The target is small ribosomal subunit protein bS6 from Nitrospina sp.

Target sequence: MRSYQSVLIVKSDLDEAQVDRVLEKITEFLSKNNGSILKAEKWGKKRLAYRINKSRFGYYLNVYHTCESLKVPALEAAYKLYDLILKFLVIRLTDKQLELAMEHEYEVEAEEKKRSHVR

Starting minibinder: GKIYYISEKLLEEFIPLPKGPDNYEEMTPEQKEVFEEFLKEAEKRGMEIVFVKDGENVINVKIKEIMEVLWDVADKVYKKYYGEDEEEEQ

Predicted structure:
């Protein structure tokens, strides 16, 4: 049993209910491969660096989860077969990396562009 | 600066940027510009980008922070190549 991060790009023309349906499907894929979701995040609709299927946009999902290492190829095969997922990347995390990701790493840091200086 | 590590696998599978010198020549002009502007924009934000081989000893960076730079750069470059009045259909 190991920890992973799956970053997925799904079709951008989905409404919120359809995105939730995709997350439910991802949960099913994980359960079938002896894994479970630890945290799921919706990063939202973003412009892609290149077109995927004539689209210049994708909806990004980020999922921290467990999975048996031997089952990761089957998980990836399930992602590939699901037509709403355009691209994905499964990244193995060490226990330390997972701990850092789970503690409080989701505070949105305000983008600081050089604002705070004496005038 | 904050150091961000980008592995070969991240580049190859998820960020469609050059995998290294061997693939740079096969890129389209807009893809080359996205890569070049990504590095410039990261430097401007105080981010030091280090490309590493897949595997060990890399403190994995927050992928979202890397992707935010990429998304902004892609938007800028796409508008340059395809026009500013283009709207993407969902």
């Amino acid at each position: 049993m190991r920890s992973y991060q799956s970053v997925l790009i799904v079709k951008s023309d989905l409404d919120e209910a359809q995105v939730d349906r995709v997350l439910e499907k991802i949960t099913e894929f994980l359960s079938k491969n002896n894994g479970s979701i630890l945290k799921a995040e919706k990063w939202g609709k973003k412009r892609l660096a290149y077109r995927i299927n004539k689209s210049r946009f994708g909806y990004y999902l980020n999922v921290y989860h467990t999975c048996e290492s031997l089952k990761v190829p089957a998980l990836e095969a399930a992602y590939k077969l699901y037509d709403l997922i355009l691209k994905f990347l499964v990244i193995r995390l060490t226990d330390k990396q997972l701990e850092l990701a789970m503690e409080h790493e989701y505070e949105v840091e305000a983008e600081e562009k050089k604002r705070s200086h004496v005038r | 600066g904050k150091i961000y590590y980008i592995s070969e696998k991240l580049l190859e599978e998820f960020i469609p940027l050059p995998k290294g010198p061997d693939n740079y020549e096969e890129m389209t002009p807009e893809q080359k510009e996205v890569f070049e502007e990504f590095l410039k924009e990261a430097e401007k934000r105080g981010m030091e980008i280090v490309f590493v081989k897949d595997g060990e000893n890399v403190i994995n960076v927050k992928i979202k922070e890397i992707m935010e730079v990429l998304w902004d750069v892609a938007d800028k470059v796409y508008k340059k190549y395809y026009g500013e009045d283009e709207e993407e259909e969902q």

Every structure and binding outcome here comes from computation, not experiment.

Problem: In the binder, K62 has no steady partner, L70 touches target A49, W71 meets target W43, K46 and Y60, and D75 pairs with target R47. What do K62F, L70M, W71F and D75E do together?

Solution: The modelled interaction gets weaker, so the starting design remains the parent. The pose shifts and E75 keeps the salt bridge, but M70 leaves target A49 and F71 lacks tryptophan's hydrogen bond to target Y60. Either loss could matter.

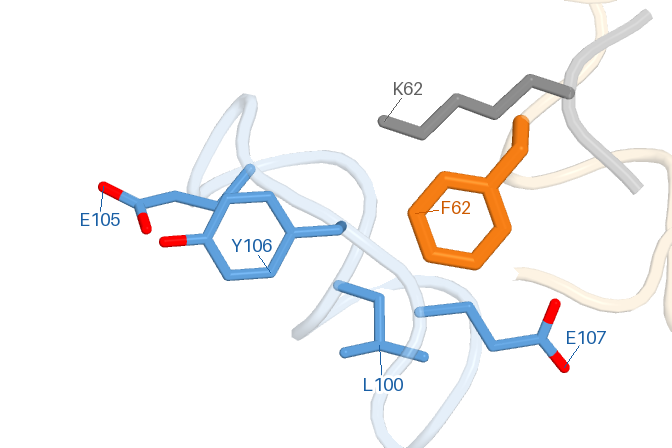
K62F, with the old side chain gray, the new one orange, and target L100, E105, Y106 and E107 blue. The close-ups each come from a single predicted structure, whose polar contacts are dashed; the text goes by what most predictions agree on, which may be fewer bonds.

Problem: Binder L10, L70, D75 and Y82 contact target L89, A49, R47 and R56, respectively. How does a variant with L10A, L70F, D75P and Y82A fare?

Solution: It shows a large predicted loss and is dropped. No reliable pose emerges, though proline may disrupt helix 3 and the alanines offer less surface for packing.

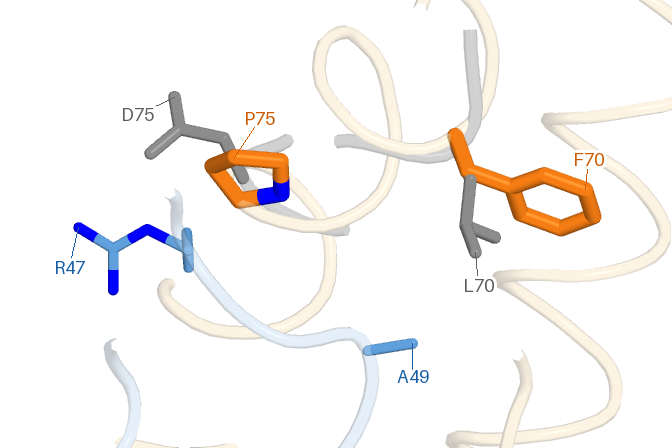
D75P and L70F, laid onto the parent's pose, beside target R47 and A49.

Problem: Binder E65, in helix 3, has no steady partner. What follows from E65Q?

Solution: Predicted binding is about the same, and the parent stays. Q65 only grazes target E105 and V108, probably too lightly to matter.

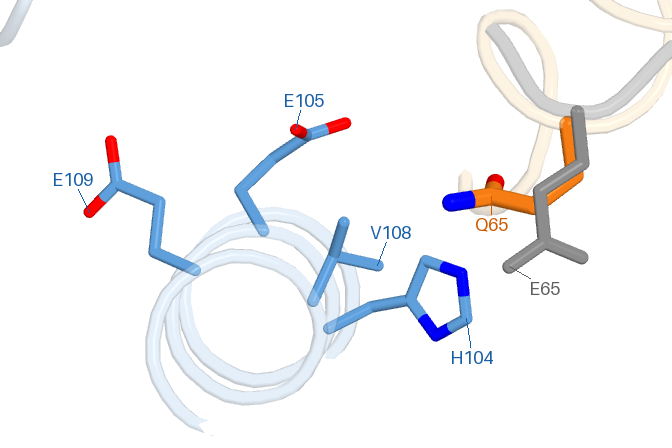
E65Q near target H104, E105, V108 and E109.

Problem: In helix 1, binder L10 rests on target L89, while E13 brushes target K87 and L89. What about L10F with E13A?

Solution: The pair is computed to be favorable, and this variant becomes the parent. F10 still meets target L89, and the backbone of A13 hydrogen-bonds to target Y50. A smaller residue may let the helix settle, though neither edit is tested alone.

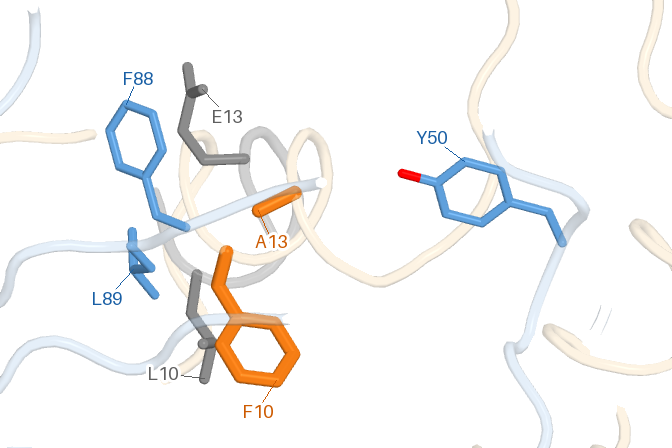
E13A and L10F with target Y50, F88 and L89.

Problem: Binder K9 skims target L89, I63 meets target I91, A74 skims target R47 to A49, and Y78 lies against target R47 and A49, hydrogen-bonding to the latter's backbone. What comes of K9W, I63W, A74W and Y78W?

Solution: They are predicted to diminish binding sharply and are discarded. The variant cannot be placed with confidence; four bulky rings may simply crowd the interface.

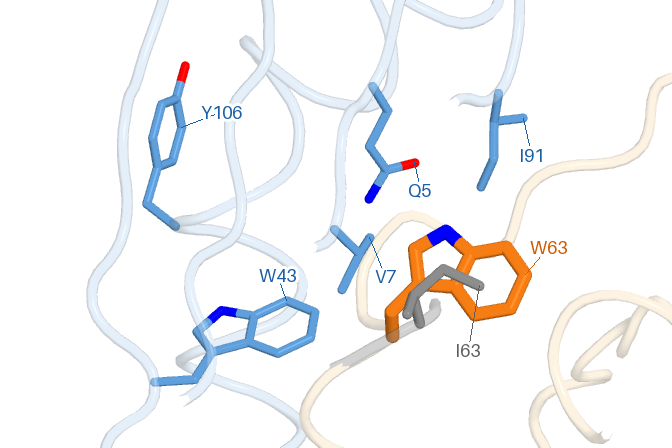
I63W among target Q5, V7, W43, I91 and Y106.

Problem: Binder I15 lightly touches target Y50, A74 grazes target R47 to A49, and E48 and E65 lack steady partners. How do I15F, E48D, E65Q and A74S compare with the parent?

Solution: The modelled interaction gets stronger, and all four carry forward. Q65 hydrogen-bonds to target E112, while the other three show unchanged contacts. Removing negative charge near an acidic stretch may help, but E65Q alone is neutral in the starting design, so the cause is unresolved.

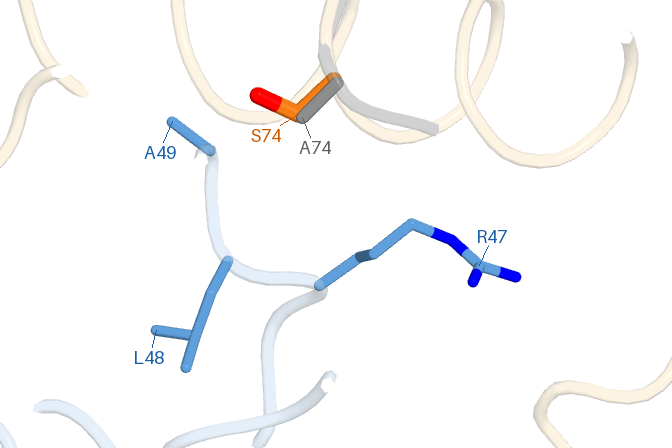
A74S beside target R47, L48 and A49.

Problem: Binder Q65 bonds to target E112, and D75 forms a salt bridge with target R47. What happens with Q65E and D75G?

Solution: A predicted loss leaves the parent in place. Both links vanish, the pose shifts, and binder Y78 loses target A49. Charge repulsion, the missing bridge or a helix loosened by glycine could each contribute.

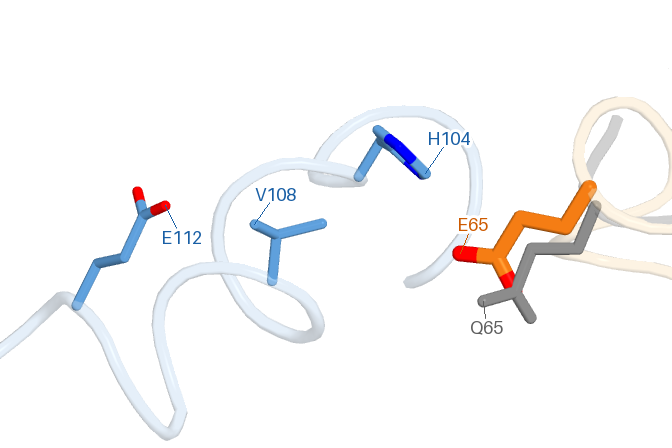
Q65E with target H104, V108 and E112.

Problem: Binder F10 sits against target L89. What does the reversal F10L do?

Solution: It is predicted to boost binding and is kept. Leucine meets the same partner in a shifted pose, perhaps fitting more snugly than the ring. This hints that E13A drives the earlier paired gain, although the background has changed.

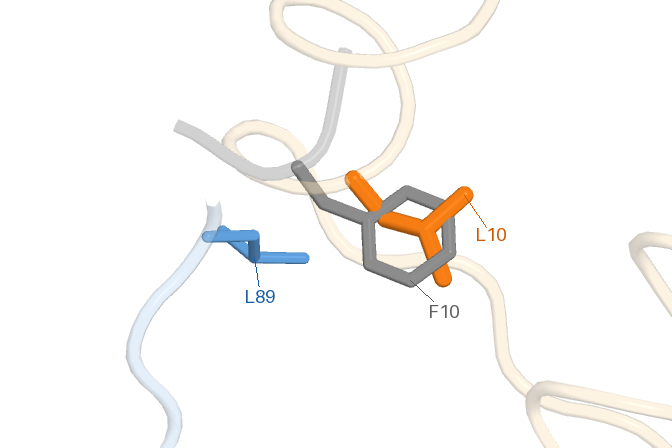
F10L against target L89.

Problem: The backbone of binder A13 bonds to target Y50, and loop residue K62 brushes target E105. What is the effect of A13V with K62M?

Solution: The modelled interaction holds level, so neither is adopted. V13 keeps the bond and reaches target F88 and L89 as the pose shifts, without evident benefit.

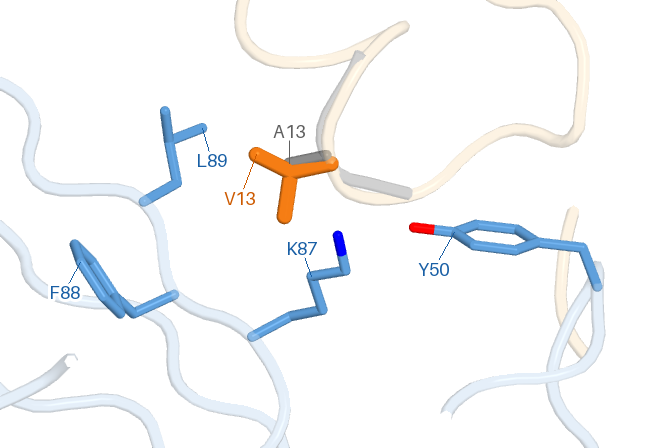
A13V with target Y50, K87, F88 and L89.

Problem: What does K62M do alone, replacing the lysine that brushes target E105?

Solution: It is computed to be neutral, and the parent stands. M62 lies against target H104 in a shifted pose. By inference, A13V is roughly neutral too.

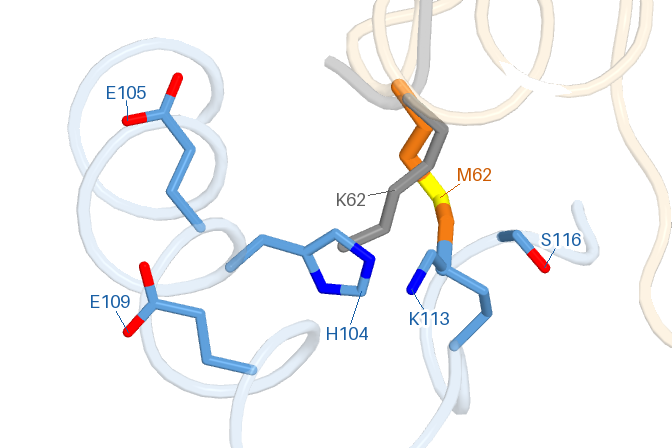
K62M near target H104, E105 and E109.

Problem: Binder Q31, in helix 2, grazes target A49 and Y50. How does Q31Y fare?

Solution: Predicted binding hardly moves, and glutamine stays. The tyrosine rests on target Y50 and hydrogen-bonds to the backbone of target R51; these contacts do not explain the flat result.

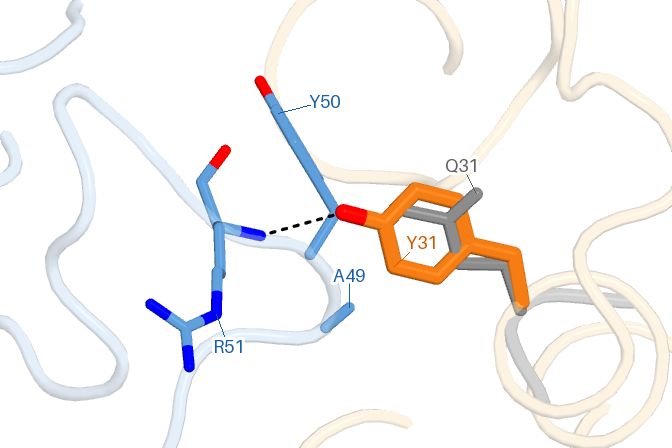
Q31Y with target A49, Y50 and R51.

Problem: Binder E12 makes glancing contact with target Y50. What follows from the charge reversal E12K?

Solution: No clear gain or loss is predicted, so the parent is unchanged. K12 is equally peripheral, which may explain why either charge serves.

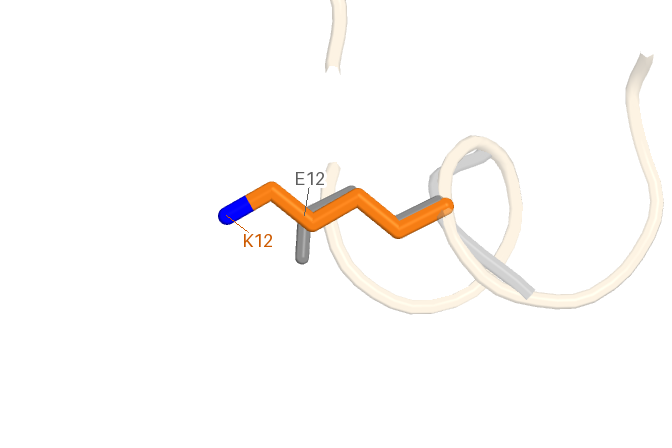
E12K, with no target residue close enough to draw.

Problem: Binder V61 meets target Q97, K64 meets target W43, S74 skims target R47 to A49, and E86 pairs with target R47 and R56. What about V61M, K64Y, S74F and E86Q?

Solution: The set is computed to be strongly unfavorable and is dropped. M61 adds target L93, L100 and A101, Y64 adds target Y106, and F74 presses on target A49. But Q86 loses the salt bridges, and binder A13 loses its backbone bond. The added bulk may force the accompanying pose shift.

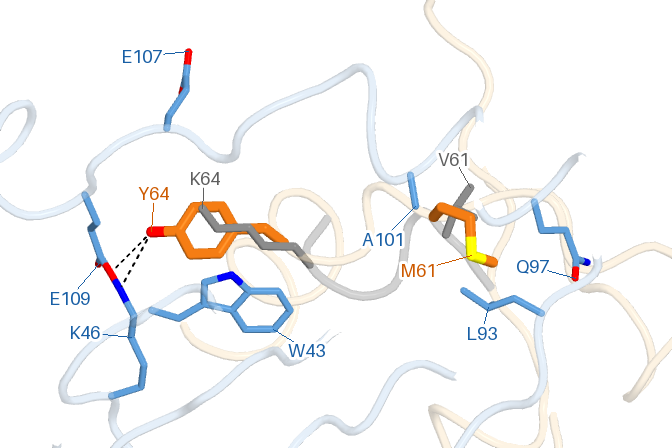
V61M and K64Y with target W43, K46, L93, Q97 and A101.

Problem: Binder I59, in a loop, lies against target Q97. What does I59K do?

Solution: A predicted gain makes this variant the parent. K59 only brushes target Q97 and L100, but the pose shifts, bringing binder K9 against target L89 and binder V61 against target L93. The benefit may therefore be indirect.

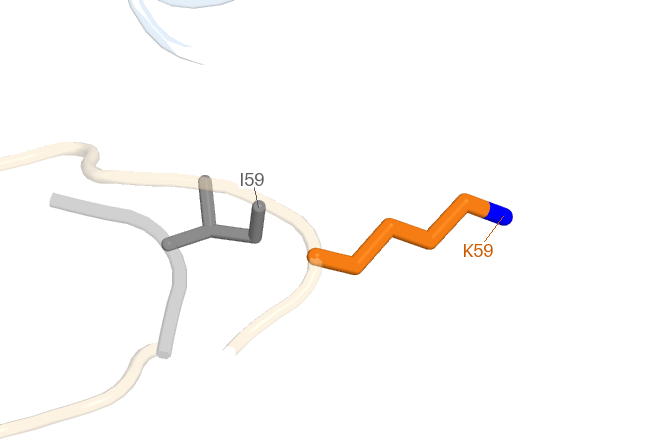
I59K, with the old binder laid onto the new pose and no target residue near enough to draw.

Problem: Binder loop residue E86 now pairs with target R47. What comes of shortening it with E86D?

Solution: The modelled interaction is about as strong, and glutamate stays. D86 bridges to target R47 and R56, suggesting that either acid suits this basic patch.

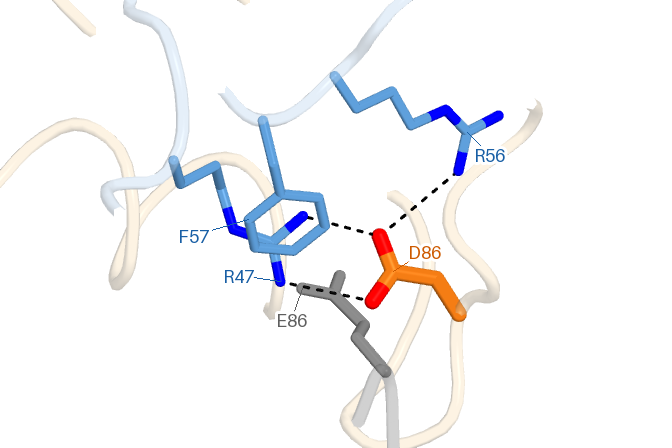
E86D with target R47, R56 and F57.

Problem: Binder V58 bonds through its backbone to target Q97, K62 has no steady partner, and K64 and M67 meet target W43 and Y60, respectively. How do V58S, K62T, K64L and M67W fare?

Solution: The modelled interaction gets much weaker, and none is kept. L64 adds target Y106 and W67 adds target V7 and W43, while binder I63 loses target V7 and binder V61 loses target L93. Tryptophan may displace its neighbors, though it is not tested alone.

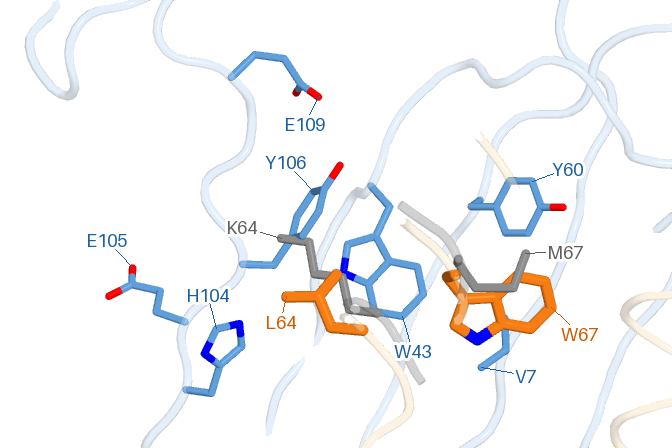
M67W and K64L with target V7, W43, Y60 and Y106.

Problem: Binder A13 and V58 make backbone bonds to target Y50 and Q97, W71 meets target W43, K46 and Y60, and S74 skims target R47 to A49. What happens with A13Y, V58N, W71V and S74F?

Solution: The predicted loss is large, so the parent stands. In a shifted pose, Y13 takes over target V7 and I9 from binder F14, V71 keeps its partners with a smaller side chain, and N58 and F74 lack steady contacts. Displacing F14 and shrinking W71 are both plausible causes.

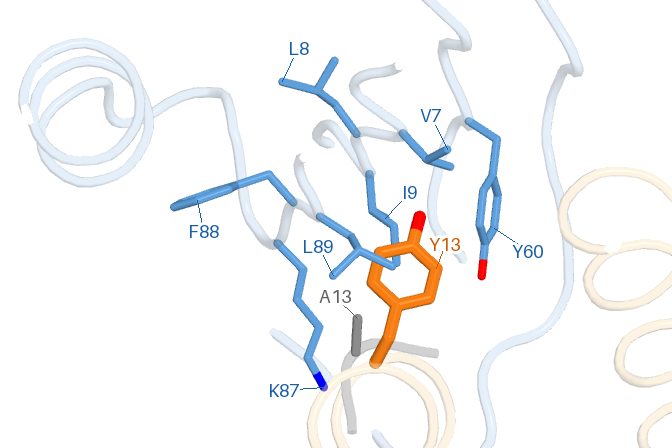
A13Y among target V7, I9, Y60, K87, F88 and L89.

The best design carries E13A, I15F, E48D, I59K, E65Q and A74S, a large predicted gain over the start.

Final sequence: GKIYYISEKLLEAFFPLPKGPDNYEEMTPEQKEVFEEFLKEAEKRGMDIVFVKDGENVKNVKIKQIMEVLWDVSDKVYKKYYGEDEEEEQ

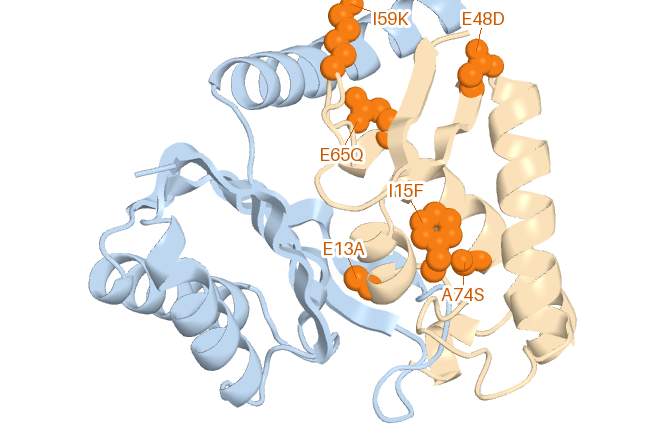
The final complex, with the target pale blue, the binder pale orange and changed side chains as orange spheres.

The predictions favor a hydrophobic center: binder L10, F14 and I63 cover target strand residues V7, I9, L89 and I91, while binder K64, M67 and W71 cover target W43 and Y60. Beside it, they favor acids at binder 75 and 86 facing target R47, and tyrosine at 78 bonding to the backbone of target A49. Most of these roles are inferred from contacts and combined edits.

Single edits support leucine over phenylalanine at binder 10 and lysine over isoleucine at 59. Less directly, the predictions favor small residues at 13 and 74, and avoiding proline or glycine at 75, a smaller residue at 71, and several bulky additions at once. Extra contacts alone do not ensure stronger predicted binding.